Tuning a Minibinder Against a DinB-like Protein

The target was a DinB-like domain-containing protein from a Parcubacteria group bacterium. Its binding site centered on an exposed strand, flanked by loops and helices bearing aromatic and polar side chains.

Target sequence: MFNEFNFIHPKMSEKDMKSFGFWEDKDSAWHIEDVWCMAHIMHLAGVFPSVGIARKNGWNKPISNGFSEFTVGKGKKKVFILNNFA

Starting 64-residue minibinder: PLTPVERRALRRFARIVARNPDIDLDRTPFNVHDAPGGRPPDPKEFTPAEIRAAVARYEAEVAQ

Predicted structure:
């Protein structure tokens, strides 16, 4: 199945998307919503079957700022988050 | 010492920064999380100094 998941804040500039390699995939990446936390990210990446279970597993946290790489679980799923706007 | 996951992530971050030198390291946190059990670990946020050192190593490796 898929092993790499990309999450981008919709306010990221074109320059930043290009710099971090997201420009060509910007329409296929998940677009972060303001109400999301890390549990939503982990659910959408297929780590947990629901947001609720992801919260119970400790992911009820604000989405990391900047550029973040997660390696999660035995399948070594990669989750990339570009949440760097200002 | 860095785990293998953290070391590989740092090299990836160094490649990004080397290819995009106008990235402002003071404004752009680079983070790695190695969560083999599916629970969040304590995150590793690389300092600008760590990123700059990693960039120098990356550039030396690719220069041969």
């Amino acid at each position: 199945m898929f092993n790499e998941f990309n999450f981008i804040h919709p306010k990221m500039s074109e320059k930043d998307m290009k710099s971090f390699g997201f420009w060509e995939d910007k329409d296929s990446a998940w677009h972060i919503e303001d109400v999301w936390c890390m549990a939503h990210i982990m659910h959408l990446a297929g780590v947990f079957p629901s947001v609720g279970i992801a919260r119970k597993n400790g992911w009820n946290k604000p989405i990391s700022n900047g550029f973040s790489e997660f390696t999660v679980g035995k399948g070594k799923k990669k989750v990339f988050i570009l949440n760097n706007f200002a | 010492p860095l785990t293998p996951v953290e070391r590989r992530a740092l090299r990836r971050f160094a490649r990004i920064v080397a290819r995009n030198p106008d990235i402002d390291l003071d404004r752009t946190p680079f983070n790695v999380h190695d969560a083999p059990g599916g629970r969040p670990p304590d995150p590793k946020e690389f300092t600008p100094a760590e990123i700059r050192a990693a960039v120098a190593r990356y550039e030396a490796e690719v220069a041969q």

Every structure and outcome described here came from computational prediction, and binding was never measured.

The binder's strand paired through backbone hydrogen bonds with target residues F67 to G73, while its first helix lay against target F20, F67 and E69. Each mutant was made from the best design so far, the incumbent, and compared with it.

The first mutation, P36D, replaced a binder loop proline that grazed target T71, G73 and K74. It was computed to be neutral. The aspartate rested against K74, but binder A35 lost its packing with target V72 and its backbone hydrogen bond to G73, so gain and loss may have canceled.

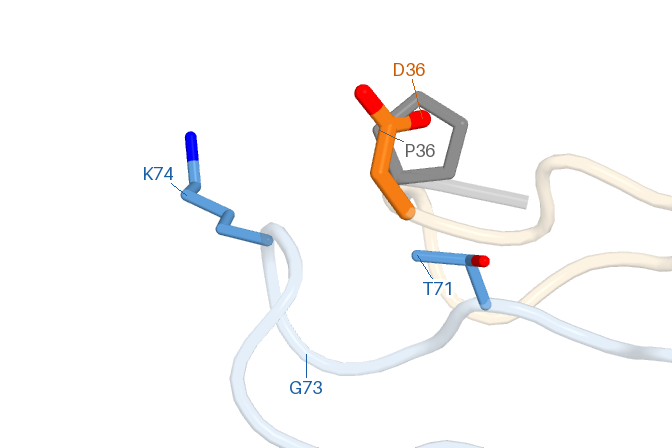
P36D beside target T71, G73 and K74, with the old side chain in gray, the new in orange and target residues in blue. These views use one predicted model apiece and draw its polar contacts as dashes; some don't hold up in repeat predictions, and the text doesn't count them.

R39M removed a loop arginine that lay against target N57 and hydrogen-bonded to it. Predicted binding hardly changed. Methionine only brushed target N57 and W59, suggesting that the arginine's bond contributed little.

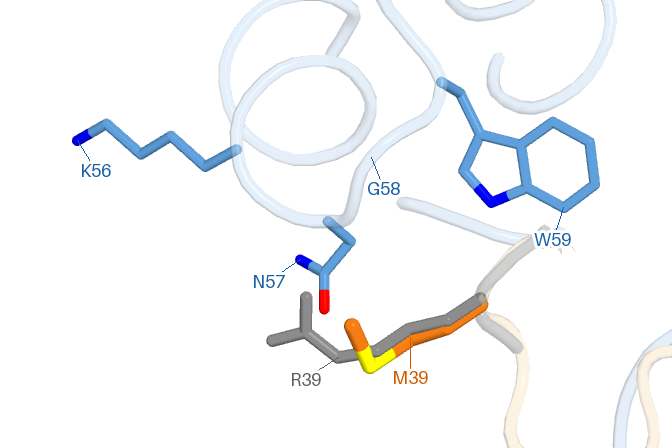
R39M with target K56, N57, G58 and W59.

In the first helix, R12N replaced an arginine that formed a salt bridge with target E69, leaned on F80 and sat near the positive K78. The mutant was an equivalent predicted binder. Asparagine scarcely reached E69 or F80, and relief of charge repulsion may have offset the lost salt bridge.

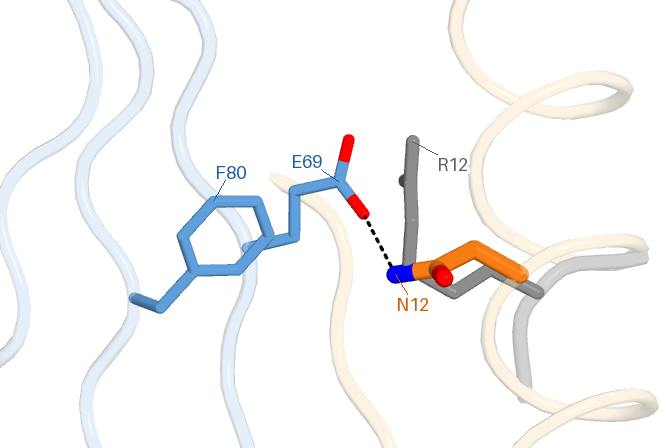
R12N with target E69 and F80.

R27L changed a loop arginine in marginal contact with target N84 and A86. This was computed to be strongly unfavorable. The binder could no longer be placed reliably on the target, a result that the arginine's sparse contacts did not explain.

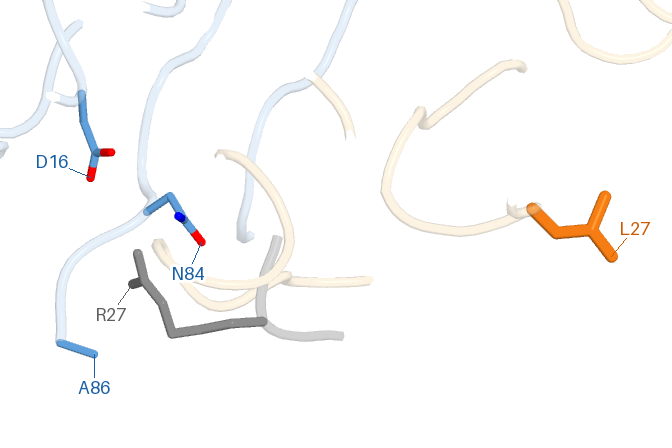
R27L laid onto the earlier design's pose, with target D16, N84 and A86.

F30Y added a hydroxyl to a binder strand phenylalanine nestled against target F20 and F67. The computed effect was neutral. Tyrosine kept only F67; nearby, binder F13 traded target E69 for F20, and binder I16 lost contact with F20 and F67. This hydrophobic cluster appeared able to rearrange at little cost.

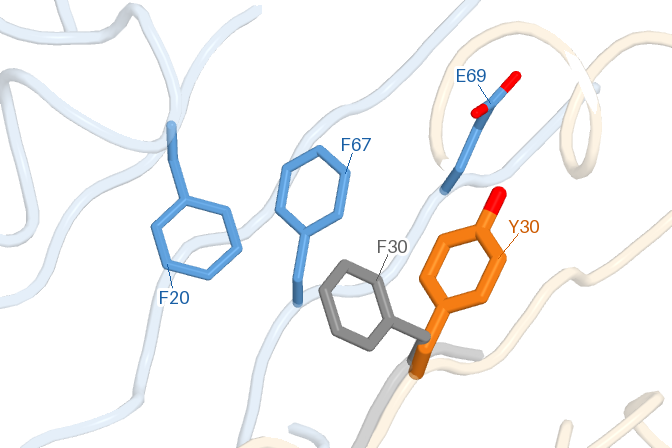
F30Y with target F20, F67 and E69.

P36N put an amide in place of the proline skimming target T71, G73 and K74. Predicted binding stayed level. Like aspartate, asparagine met K74 while binder A35 lost its contacts with target V72 and G73, suggesting that charge mattered little here.

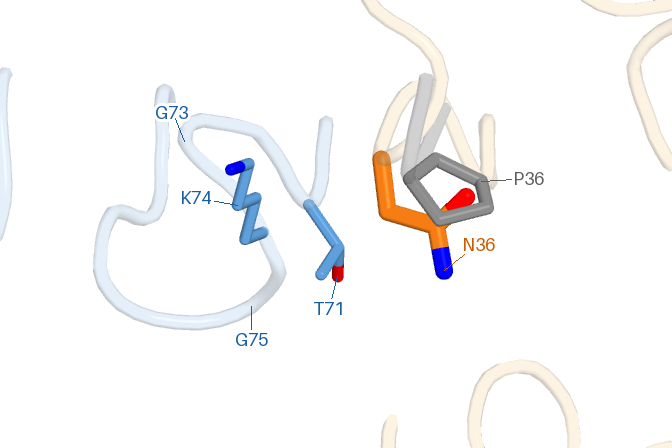
P36N with target T71, G73, K74 and G75.

P36T gave the same lightly engaged position a threonine. The mutant was a far poorer predicted binder, with no dependable bound arrangement. Threonine branches next to the backbone, unlike aspartate or asparagine, and may have disturbed the loop leaving the strand.

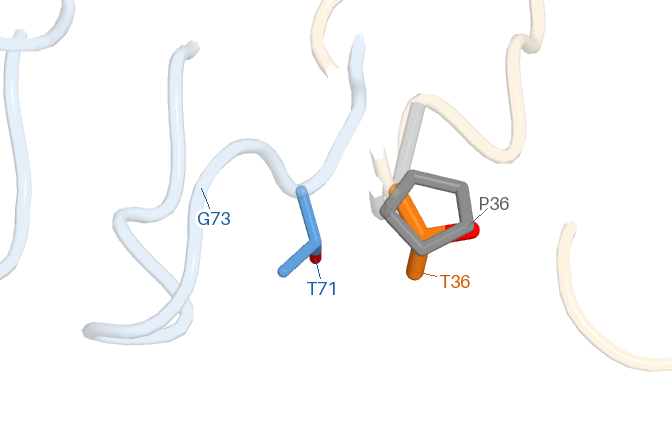
P36T with target T71 and G73.

D34T replaced a binder strand aspartate that just reached target T71. It was computed to be unfavorable. Threonine, which generally suits strands, made the same faint contact, so the interface offered no explanation.

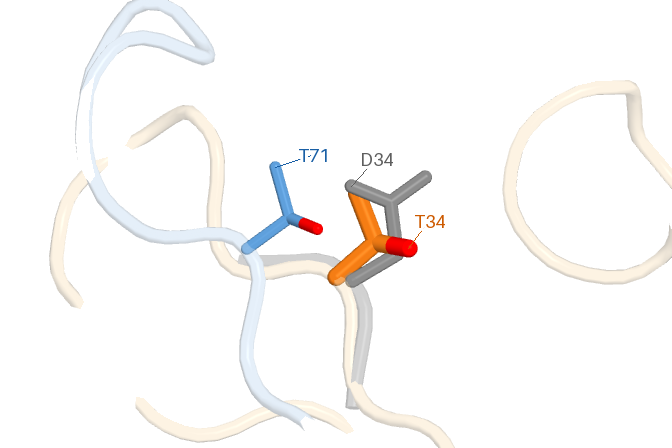
D34T with target T71.

P36E substituted glutamate for the proline near target T71, G73 and K74. The mutant matched the incumbent as a predicted binder. Glutamate lay against K74 and binder A35 kept its contacts, so touching K74 was apparently worth little even with nothing given up.

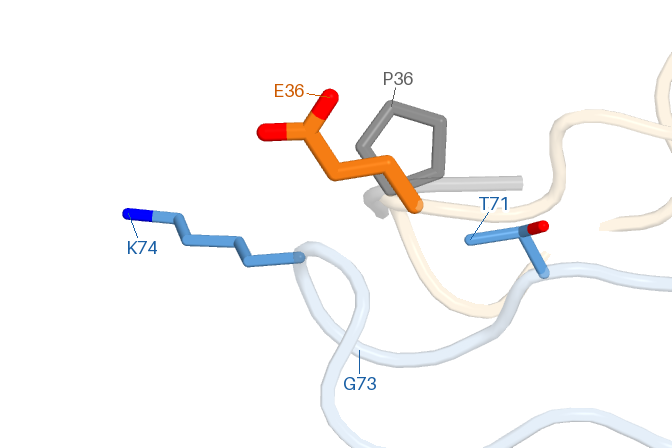
P36E with target T71, G73 and K74.

A9N enlarged an alanine in the first helix that lightly touched target E69. The result was a much poorer predicted binder. Asparagine gained no firmer contact, and binder R39 lost its packing against target N57. That seemed too small a cause; asparagine's low helix propensity or extra bulk may have mattered more.

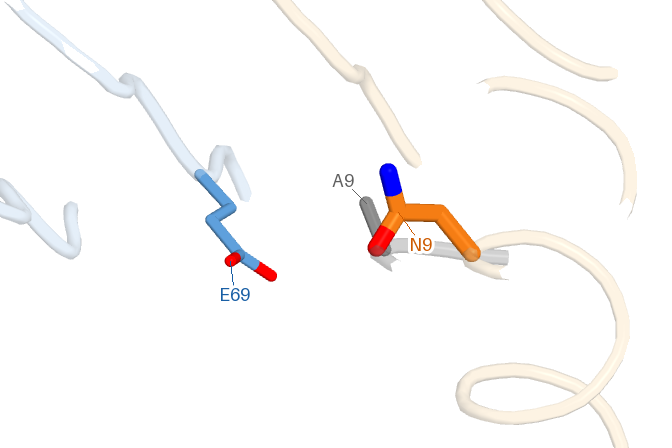
A9N with target E69.

R27T replaced the loop arginine at the fringe of target N84 and A86. It was computed to be neutral, and the starting design remained the incumbent. Threonine grazed only N84. Arginine thus seemed dispensable, and the earlier penalty probably reflected something particular to leucine, such as its shape or hydrophobicity.

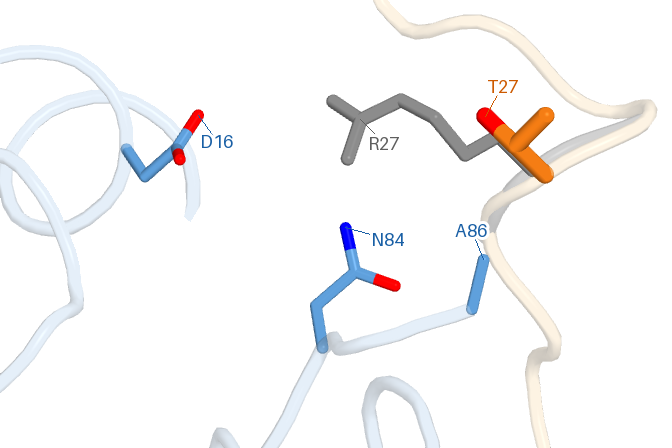
R27T with target D16, N84 and A86.

H33N altered a binder strand histidine that rested on target F70 and shared backbone hydrogen bonds with E69 and T71. It was computed to be favorable, and the mutant became the incumbent. Asparagine preserved those contacts and added a side-chain hydrogen bond to the E69 backbone. Its compact amide may have fitted better alongside the paired strands.

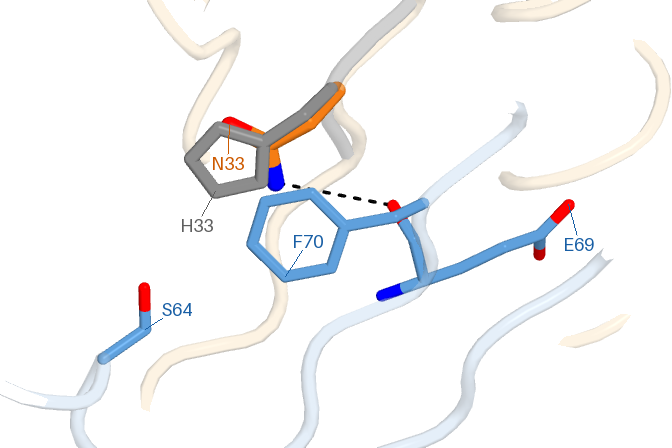
H33N with target S64, E69 and F70.

On this background, N20Q lengthened a loop asparagine that lay against target S19 and hydrogen-bonded to its backbone and side chain. Predicted binding was essentially unchanged, and the mutation was not kept. Glutamine gave up the backbone bond but reached target K15, plausibly an even trade.

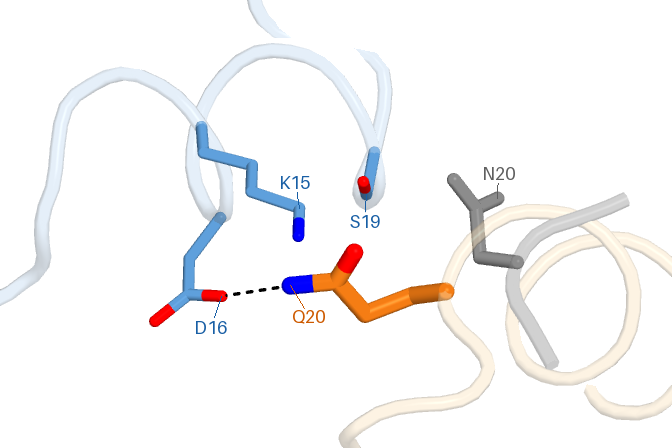
N20Q with target K15, D16 and S19.

P43E replaced a loop proline that had no persistent contact with the target. The mutant was a better predicted binder, making H33N/P43E the incumbent. Glutamate hydrogen-bonded to target S64, although binder N33 lost its side-chain bond to the target E69 backbone. The gain may have come from extending the interface, or from freeing the loop of proline's constraint.

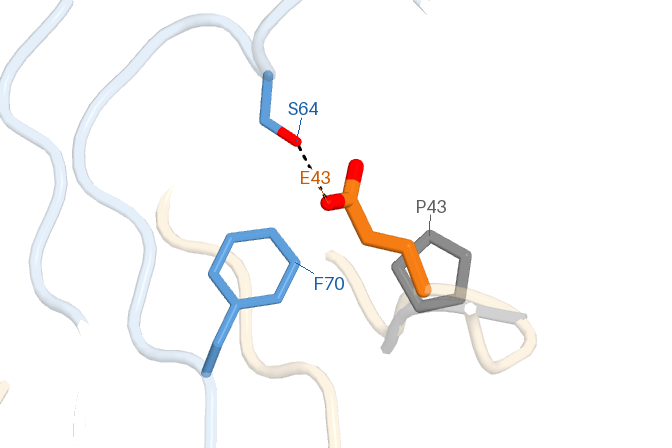
P43E with target S64 and F70.

P29V changed the proline just before the binder's strand, which sat against target G66 and made a backbone hydrogen bond with F67. This was computed to be unfavorable. Valine retained the bond but lost the G66 packing, and binder T28 lost a hydrogen bond to target N84. Proline had probably helped to shape this approach to the strand.

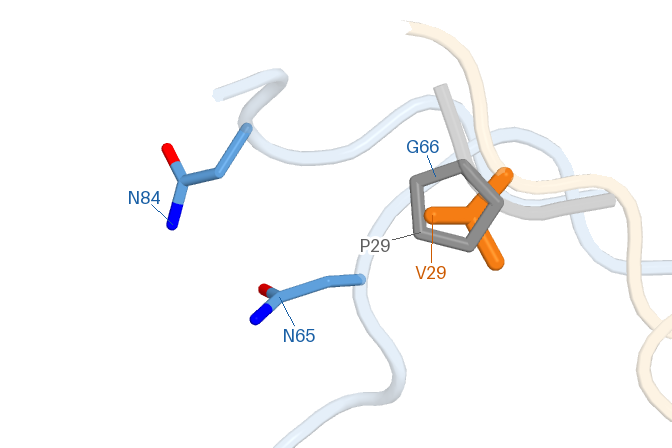
P29V with target N65, G66 and N84.

P29Y put an aromatic ring in place of the same proline over target G66. The mutant was a poorer predicted binder. Tyrosine kept the backbone bond and contacted target N65, G66 and A86, while binder T28 gained target F85 but again lost its bond to N84. Broader contact apparently could not substitute for the geometry set by proline.

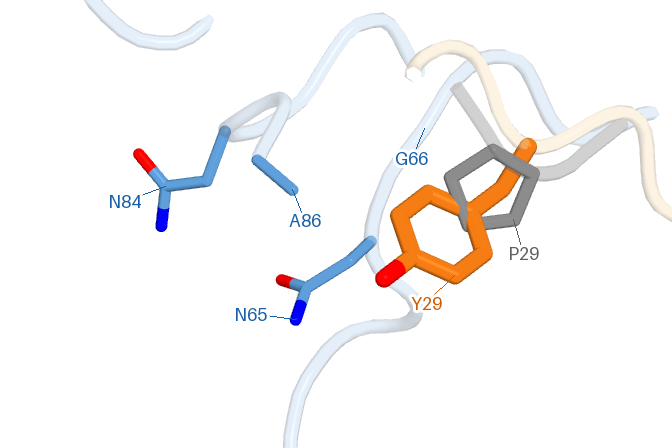
P29Y with target N65, G66, N84 and A86.

F30M exchanged the strand phenylalanine lying on target F20 and F67 for a flexible hydrophobic side chain. The computed effect was neutral, and the incumbent stood. Methionine retained F20, whereas tyrosine had retained F67, suggesting that contact with either ring could suffice.

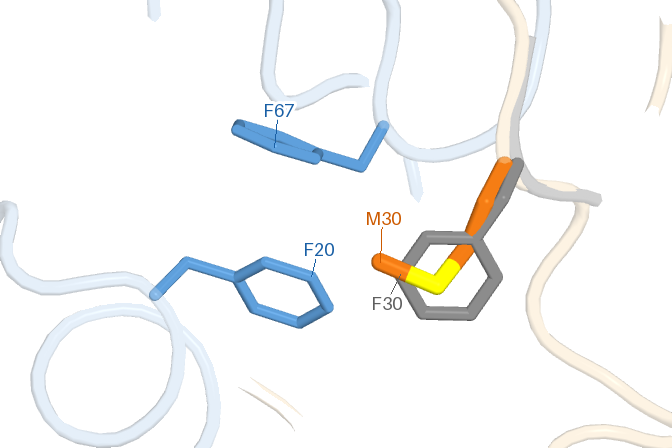
F30M with target F20 and F67.

The best design overall was H33N/P43E, a far better predicted binder than the starting design, with a confidently modelled interface.

Final sequence: PLTPVERRALRRFARIVARNPDIDLDRTPFNVNDAPGGRPPDEKEFTPAEIRAAVARYEAEVAQ

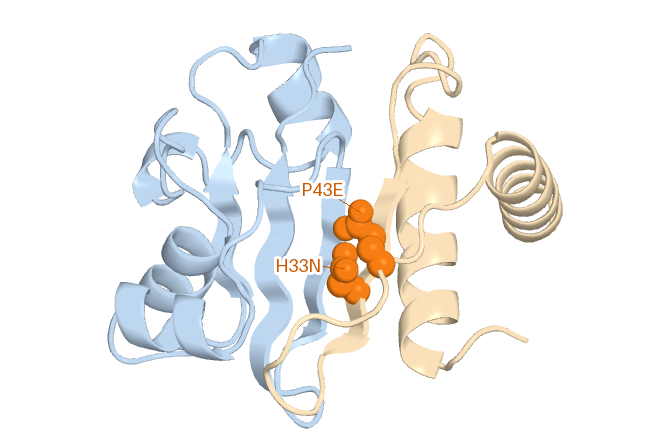
The final complex, with the target in pale blue, the binder in pale orange and the side chains changed by H33N/P43E as orange spheres.

The predictions favored a binder that paired its backbone with target F67, E69, T71 and G73 through positions 29, 31, 33 and 35. Beside this pairing, binder F13, I16, I23 and F30 covered the aromatic patch of target F20 and F67, with tyrosine or methionine also tolerated at position 30. Binder residues 38 to 40 lay along target N57 to W59. The computed gains came from polar side chains: a compact amide at binder position 33, beside target E69 and F70, and a glutamate at 43, within reach of target S64.

The predictions also favored keeping the binder's small alanine at 9, proline at 29 and aspartate at 34, and avoiding leucine at 27 and threonine at 36. Binder positions 12, 20 and 39 tolerated the replacements tried despite losing polar contacts. The largest predicted penalties arose at positions that scarcely met the target, so sparse contact was no assurance that a residue could be changed freely.